Researcher: The target is a PadR family transcriptional regulator from Acetobacter: MAEPNLVQFRKGVLELCVLALLEHADAYGYEIANRLADAIDMGEGTIYPLMRRMQKEKVVVTYLVESPSGPPRKYYRLTEEGRQNLSRQKAAWTGFTRAVNAVLDAGQDGTS

The starting nanobody, numbered sequentially along its chain, is: QVQLVESGGGLVQAGGSLRLSCVVSGSVSSPIAAGWYRQAPGKQRELVAAIYSLGSTDYVDSVKGRFTISKDNAKKTVYLQMNSLKPEDTADYFCNLLLRGSRPRRVWGQGTQVTVSS

The predicted pose of the binder on its target:
């Protein structure tokens, strides 16, 4: 069972994870949700509202792709602004995690 | 220039199996999707199997459990394994890629004929 703190960490990185998935391939919502459920245990109820916001912010665009069963799939593609956003978020994440880990490691020395 | 060449079609008895191959030549980035379409005489072209960019697959109901789409990126090849073939599967089979590009566009092969006799 996920800890409440872990849920908050996951929410903080969810957009970065969606951007990273889309860097290498356009994908439809179900595939994105499945990949993130497998990787960071976040589901459709969280992913779809995020992707709607990302489209509104022009970080992604959408288009339809024919399917052999049921309605067409809505695909998401990273825009130029989205690629720049991804680059900035990656750098921010790297710096943030390095700083946090340094604080956690320093705490092992005891009182200061 | 991207080109698709299908092979593996032919005449087979009902209940038999065939494996179709679609070799991709030319310089192509990862496709958005790949699919197999079929067209019987006098009928509209039908998408029967698709494999999507993150690896999920889907099939038209009439072939579920009998057909399997797969890809081999190293060989630049898309496959359709067709098992338990029925006379109703008789058609020209066409490979298709949906390419990313600046806008999505489809590339088609010339097709390979599959004939299933009873």
């Amino acid at each position: 069972m996920a800890e409440p703190n872990l849920v908050q960490f996951r929410k903080g990185v969810l957009e970065l994870c969606v951007l990273a998935l889309l860097e290498h391939a356009d994908a439809y919502g179900y595939e994105i949700a499945n990949r993130l459920a497998d990787a960071i245990d976040m589901g459709e109820g969280t992913i779809y509202p995020l992707m709607r916001r990302m489209q509104k912010e022009k970080v992604v665009v959408t288009y339809l792709v024919e399917s052999p069963s049921g309605p067409p799939r809505k695909y998401y593609r990273l825009t130029e602004e989205g690629r720049q956003n991804l680059s900035r978020q990656k750098a921010a994440w790297t710096g943030f995690t390095r700083a946090v880990n340094a604080v956690l490691d320093a705490g092992q020395d005891g009182t200061s | 220039q991207v080109q698709l060449v299908e092979s593996g079609g032919g005449l087979v008895q009902a209940g038999g199996s065939l494996r179709l191959s679609c070799v991709v030549s030319g310089s192509v980035s990862s496709p958005i999707a790949a699919g197999w379409y079929r067209q019987a005489p006098g009928k509209q072209r039908e998408l029967v199997a698709a494999i999507y960019s993150l690896g999920s697959t889907d099939y038209v109901d009439s072939v579920k459990g009998r057909f399997t789409i797969s890809k081999d990126n190293a060989k630049k090849t898309v496959y359709l394994q067709m098992n338990s073939l029925k006379p109703e599967d008789t058609a020209d089979y066409f490979c298709n890629l949906l390419l990313r590009g600046s806008r999505p566009r489809r590339v088609w092969g010339q097709g390979t004929q599959v004939t299933v006799s009873s």

Modeller: Every structure and effect described here is computed, not measured.

Researcher: The first edit is R103G in the nanobody's CDR3, where the arginine has no lasting contact with the target. What happens?

Modeller: Predicted binding is essentially unchanged. The glycine only grazes target R77, so this side chain seems dispensable. The edit is not carried forward.

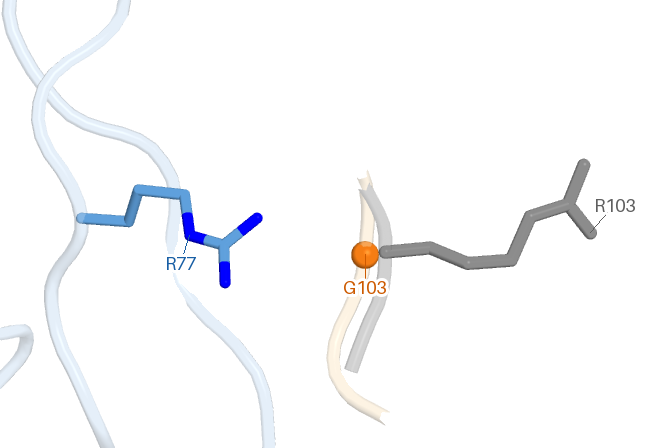
R103G beside target R77, with the old side chain in gray, the new residue in orange and the target in blue. In every panel, a dashed line is a polar contact in that particular model; the text goes by what most predictions agree on, which may be fewer bonds.

Researcher: In CDR2, L54 rests against target A27 and E31, and its backbone hydrogen-bonds to E31 and R35. How does L54I fare?

Modeller: It is predicted to bind far more weakly, so leucine stays. There is no reliable pose from which to read contacts. Isoleucine branches closer to the backbone, which may crowd a loop that sits tightly against the target.

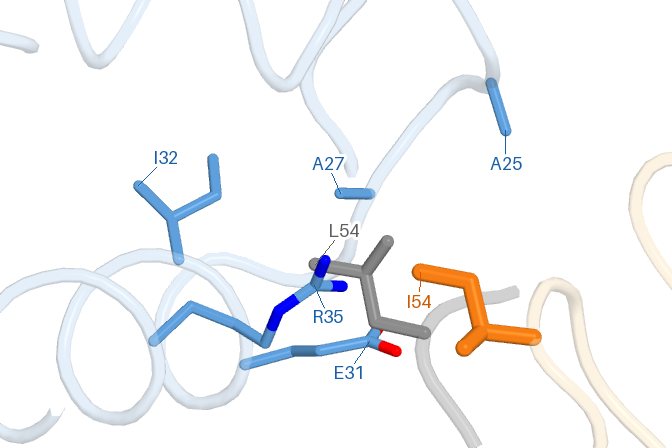
L54I with target A25, A27, E31, I32 and R35.

Researcher: The nanobody's I32, in CDR1, lies against target Y63 and Y75, with a backbone hydrogen bond to Y75. What about I32K?

Modeller: That edit is predicted to impair binding severely and is dropped. The variant cannot be placed with confidence, but a flexible, charged lysine is probably a poor substitute for a compact hydrophobic group beside these rings.

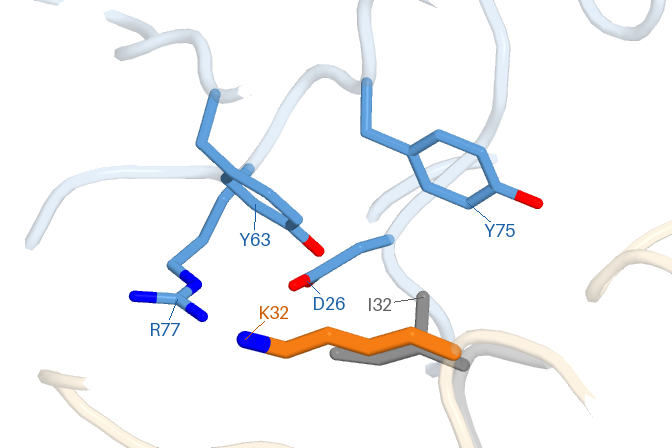
Nanobody I32K with target D26, Y63, Y75 and R77.

Researcher: Y52I changes a CDR2 tyrosine that nestles among target Y28, R73 and Y75. What follows?

Modeller: Predicted binding is weaker, and the starting design stands. Of those partners, isoleucine keeps only Y28. Nanobody A50 also loses target P68, and backbone hydrogen bonds from nanobody I32 to target Y75 and nanobody L54 to target E31 disappear. A broad ring may be needed to span this site and steady its neighbors.

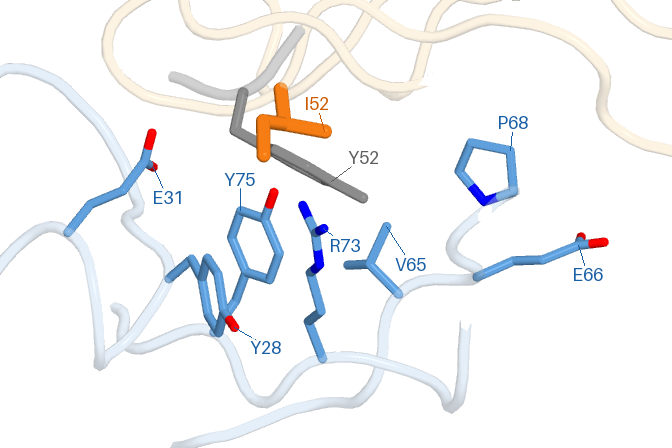
Y52I with target residues including Y28, P68, R73 and Y75.

Researcher: L54T returns to the leucine against target A27 and E31. What does threonine do there?

Modeller: Predicted binding is much weaker, and the edit is discarded. No dependable pose emerges. Threonine is smaller and more polar than isoleucine but also branches at the beta carbon, so the two results suggest that leucine's shape matters.

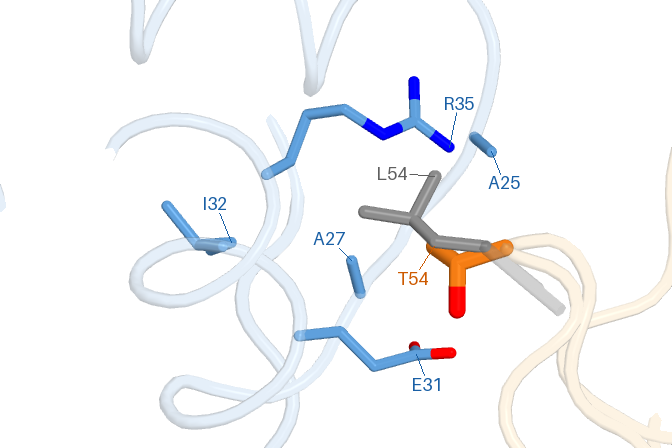
L54T laid onto the earlier design's pose, with target A25, A27, E31, I32 and R35.

Researcher: And Y52F, which removes the hydroxyl from the ring touching target Y28, R73 and Y75?

Modeller: This variant is predicted to bind more tightly and becomes the best design so far. Phenylalanine retains those partners and adds target S67. Taken with Y52I, this suggests that the ring does the useful work, while the hydroxyl may hinder its fit or be costly to bury.

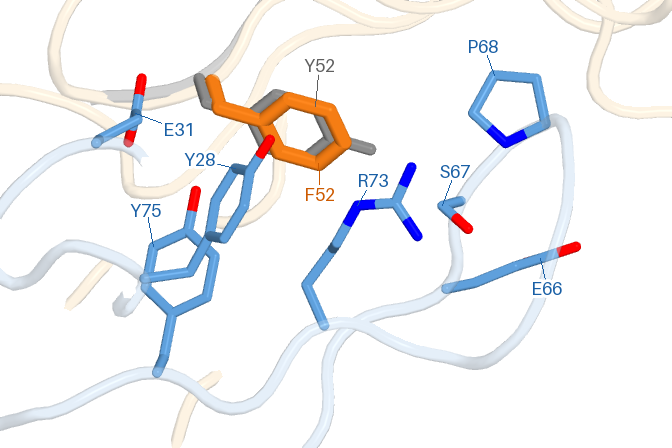
Y52F with target residues including Y28, S67, R73 and Y75.

Researcher: With F52 in place, R106L replaces a CDR3 arginine that just brushes target V65 and E66. Does it matter?

Modeller: It is predicted to impair binding, so arginine remains. Leucine makes no persistent contact with the target. Such faint contacts do not explain the result, though a longer-range attraction to the negative E66 may be lost.

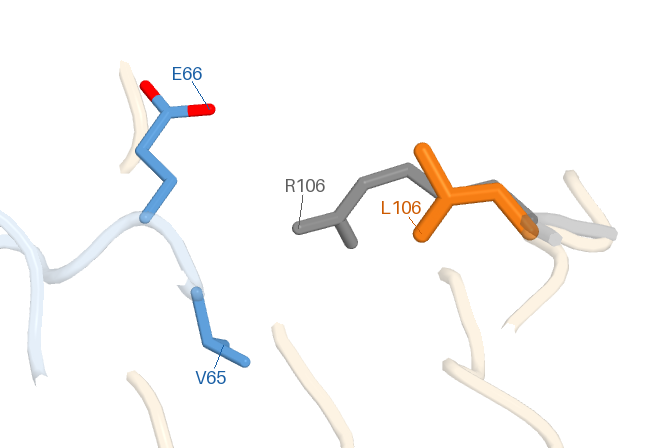
R106L with target V65 and E66.

Researcher: I32V shortens the nanobody isoleucine that meets target Y63 and Y75. What is the result?

Modeller: Predicted binding is stronger, and V32 is carried forward with F52. Valine keeps both tyrosine contacts and the backbone bond to Y75. Nanobody R100 gains a hydrogen bond to the backbone of target E23 and no longer sits close to the positive target R77. The smaller hydrophobic group may let the neighboring loops settle more comfortably.

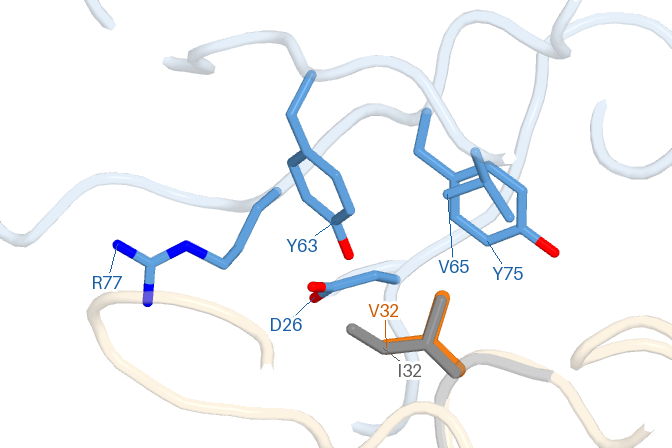
Nanobody I32V with target D26, Y63, V65, Y75 and R77.

Researcher: S53 in CDR2 now hydrogen-bonds to target E31 and the backbone of target D26. How does S53N compare?

Modeller: It is predicted to bind much more weakly, so serine is retained. Asparagine keeps the D26 bond and presses against that residue, but loses the bond to E31. Nanobody L54 loses its packing and backbone bond with target R35, nanobody S56 loses its bond to target Y28, and nanobody R100 is near target R77 again. The larger side chain probably disturbs the whole CDR2 network.

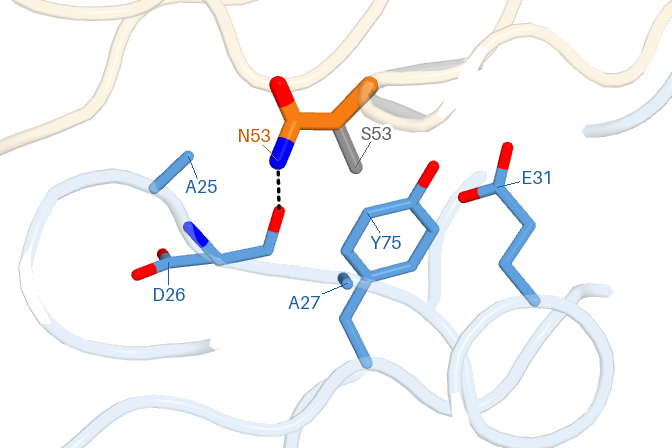
S53N with target A25, D26, A27, E31 and Y75.

Researcher: Nearby, nanobody S56 hydrogen-bonds to target Y28 and holds target E31 through packing and both side-chain and backbone bonds. What does S56T do?

Modeller: It leaves predicted binding about level and is not adopted. Threonine preserves the E31 interactions but loses the Y28 bond, while nanobody R100 gains contact with target H24. Either small hydroxyl side chain appears able to serve the glutamate.

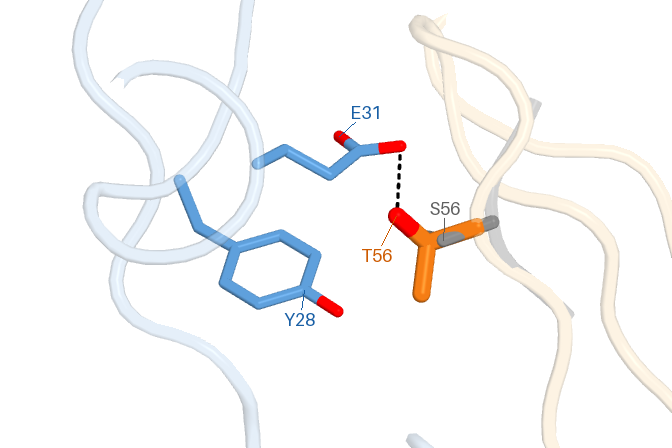
S56T with target Y28 and E31.

Researcher: A33 in CDR1 scarcely reaches target V65 and Y75. What comes of A33F?

Modeller: The edit is predicted to improve binding and joins V32 and F52 in the best design so far. The ring lies against target V65, probably filling space that alanine leaves open beside this hydrophobic strand residue. Other nanobody contacts shift too: V32 trades target Y63 for D26, R100 gains packing with target H24, and S30 loses its bond to the H24 backbone.

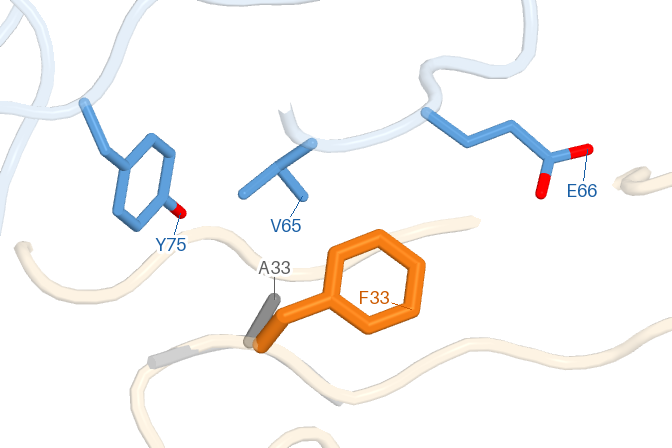
A33F with target V65, E66 and Y75.

Researcher: Y59 in CDR2 makes only glancing contact with target P68 and S69. And Y59H?

Modeller: Predicted binding hardly moves, and tyrosine stays. Histidine skims the same residues, which suggests that this position is too peripheral for the choice of ring to count.

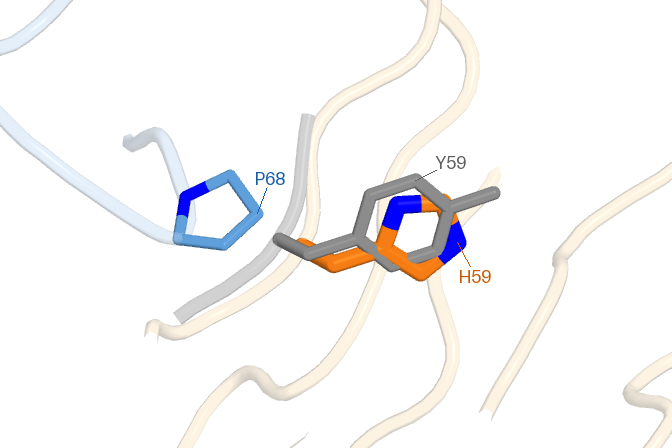
Y59H with target P68.

Researcher: Nanobody V32 now touches target D26 and Y75 and still has its backbone bond to Y75. What happens with V32F?

Modeller: The variant is predicted to bind more weakly, so valine is kept. Phenylalanine finds no stable contact, and nanobody S53 loses its own backbone bond to target Y75. The ring is probably too bulky. Together with the isoleucine and lysine results, this points to a site suited to a small aliphatic group.

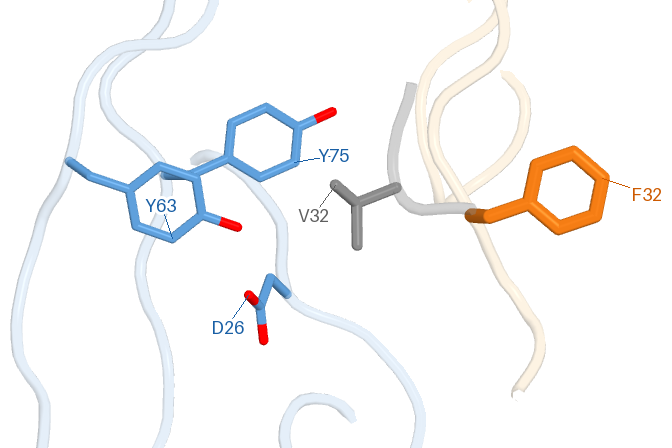
V32F with target D26, Y63 and Y75.

Researcher: A50 in CDR2 sits against target P68. What is the effect of A50D?

Modeller: Predicted binding is far weaker, and alanine remains. Without a trustworthy pose the reason is uncertain, but aspartate would put a charge against a nonpolar proline ring, perhaps also repelling target E66.

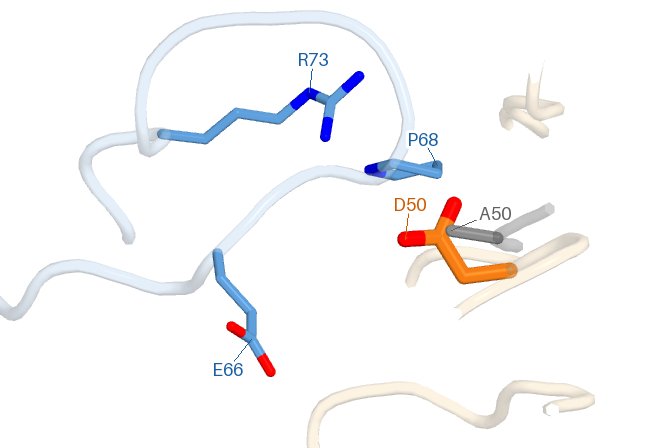
A50D with target E66, P68 and R73.

Researcher: S102 in CDR3 hydrogen-bonds through its backbone to target R77. How does S102P do?

Modeller: There is no appreciable change in predicted binding, and the edit is left out. Proline keeps that bond, presumably through its carbonyl oxygen, so the serine side chain seems to contribute little.

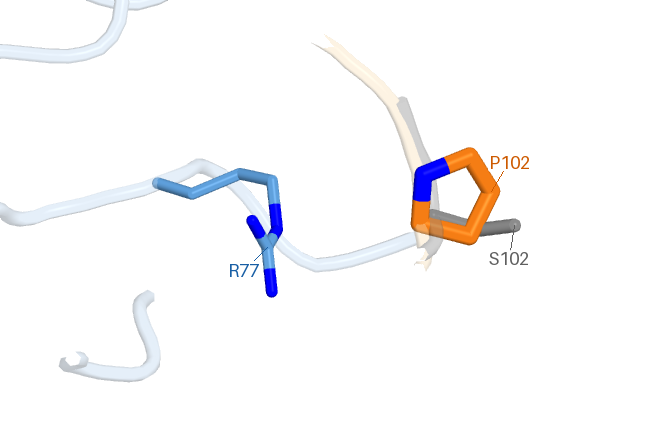
S102P with target R77.

Researcher: G55 in CDR2 makes a backbone hydrogen bond to target E31. What about G55Y?

Modeller: It is predicted to impair binding, so glycine stays. Tyrosine loses the bond and only brushes E31, and the backbone bond from nanobody S53 to target Y75 also goes. Glycine may permit a turn or a close approach that tyrosine cannot match.

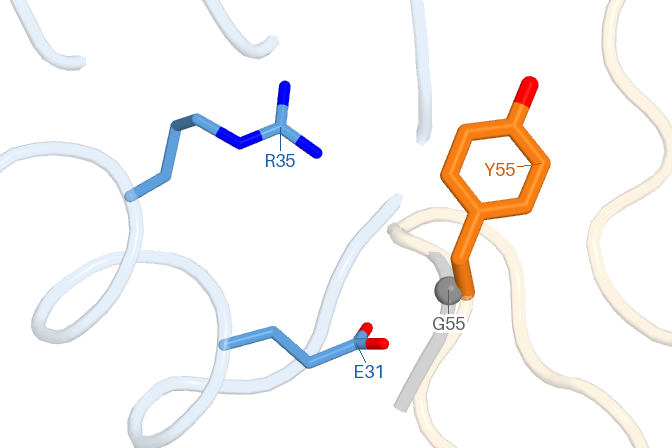
G55Y with target E31 and R35.

Researcher: Which design is best overall?

Modeller: The one combining I32V, A33F and Y52F. Its interface is confidently modelled, and it is predicted to bind far more tightly than the starting nanobody: QVQLVESGGGLVQAGGSLRLSCVVSGSVSSPVFAGWYRQAPGKQRELVAAIFSLGSTDYVDSVKGRFTISKDNAKKTVYLQMNSLKPEDTADYFCNLLLRGSRPRRVWGQGTQVTVSS

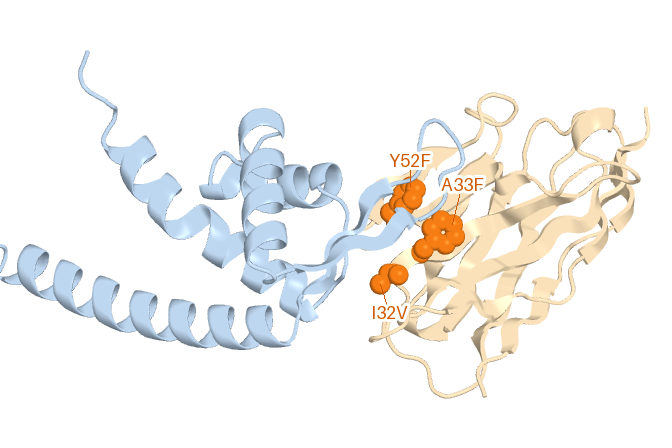
The whole final complex, with the target in pale blue, the nanobody in pale orange and the side chains from I32V, A33F and Y52F as orange spheres.

Researcher: What does this target want from a binder?

Modeller: The predictions favor well-sized hydrophobic groups along the target's strands and the loop between them. That means a small valine at nanobody position 32 against target Y75, phenylalanine at 33 against V65, phenylalanine at 52 among Y28, S67, R73 and Y75, and alanine at 50 against P68.

They also favor a closely fitted CDR2 around target E31 and R35, with serine at 53, leucine at 54, glycine at 55 and serine or threonine at 56. Arginine is preferred to leucine at nanobody position 106, despite its faint contacts. Modelled salt bridges join nanobody D58 to target R73 and nanobody R100 to target D26, though no variant tests them.

In the binder, the predictions argue against lysine or a bulky ring at 32, aspartate at 50, losing the ring at 52, asparagine at 53, beta-branching at 54 and a large side chain at 55. The edits at 59, 102 and 103 are tolerated but bring no predicted gain.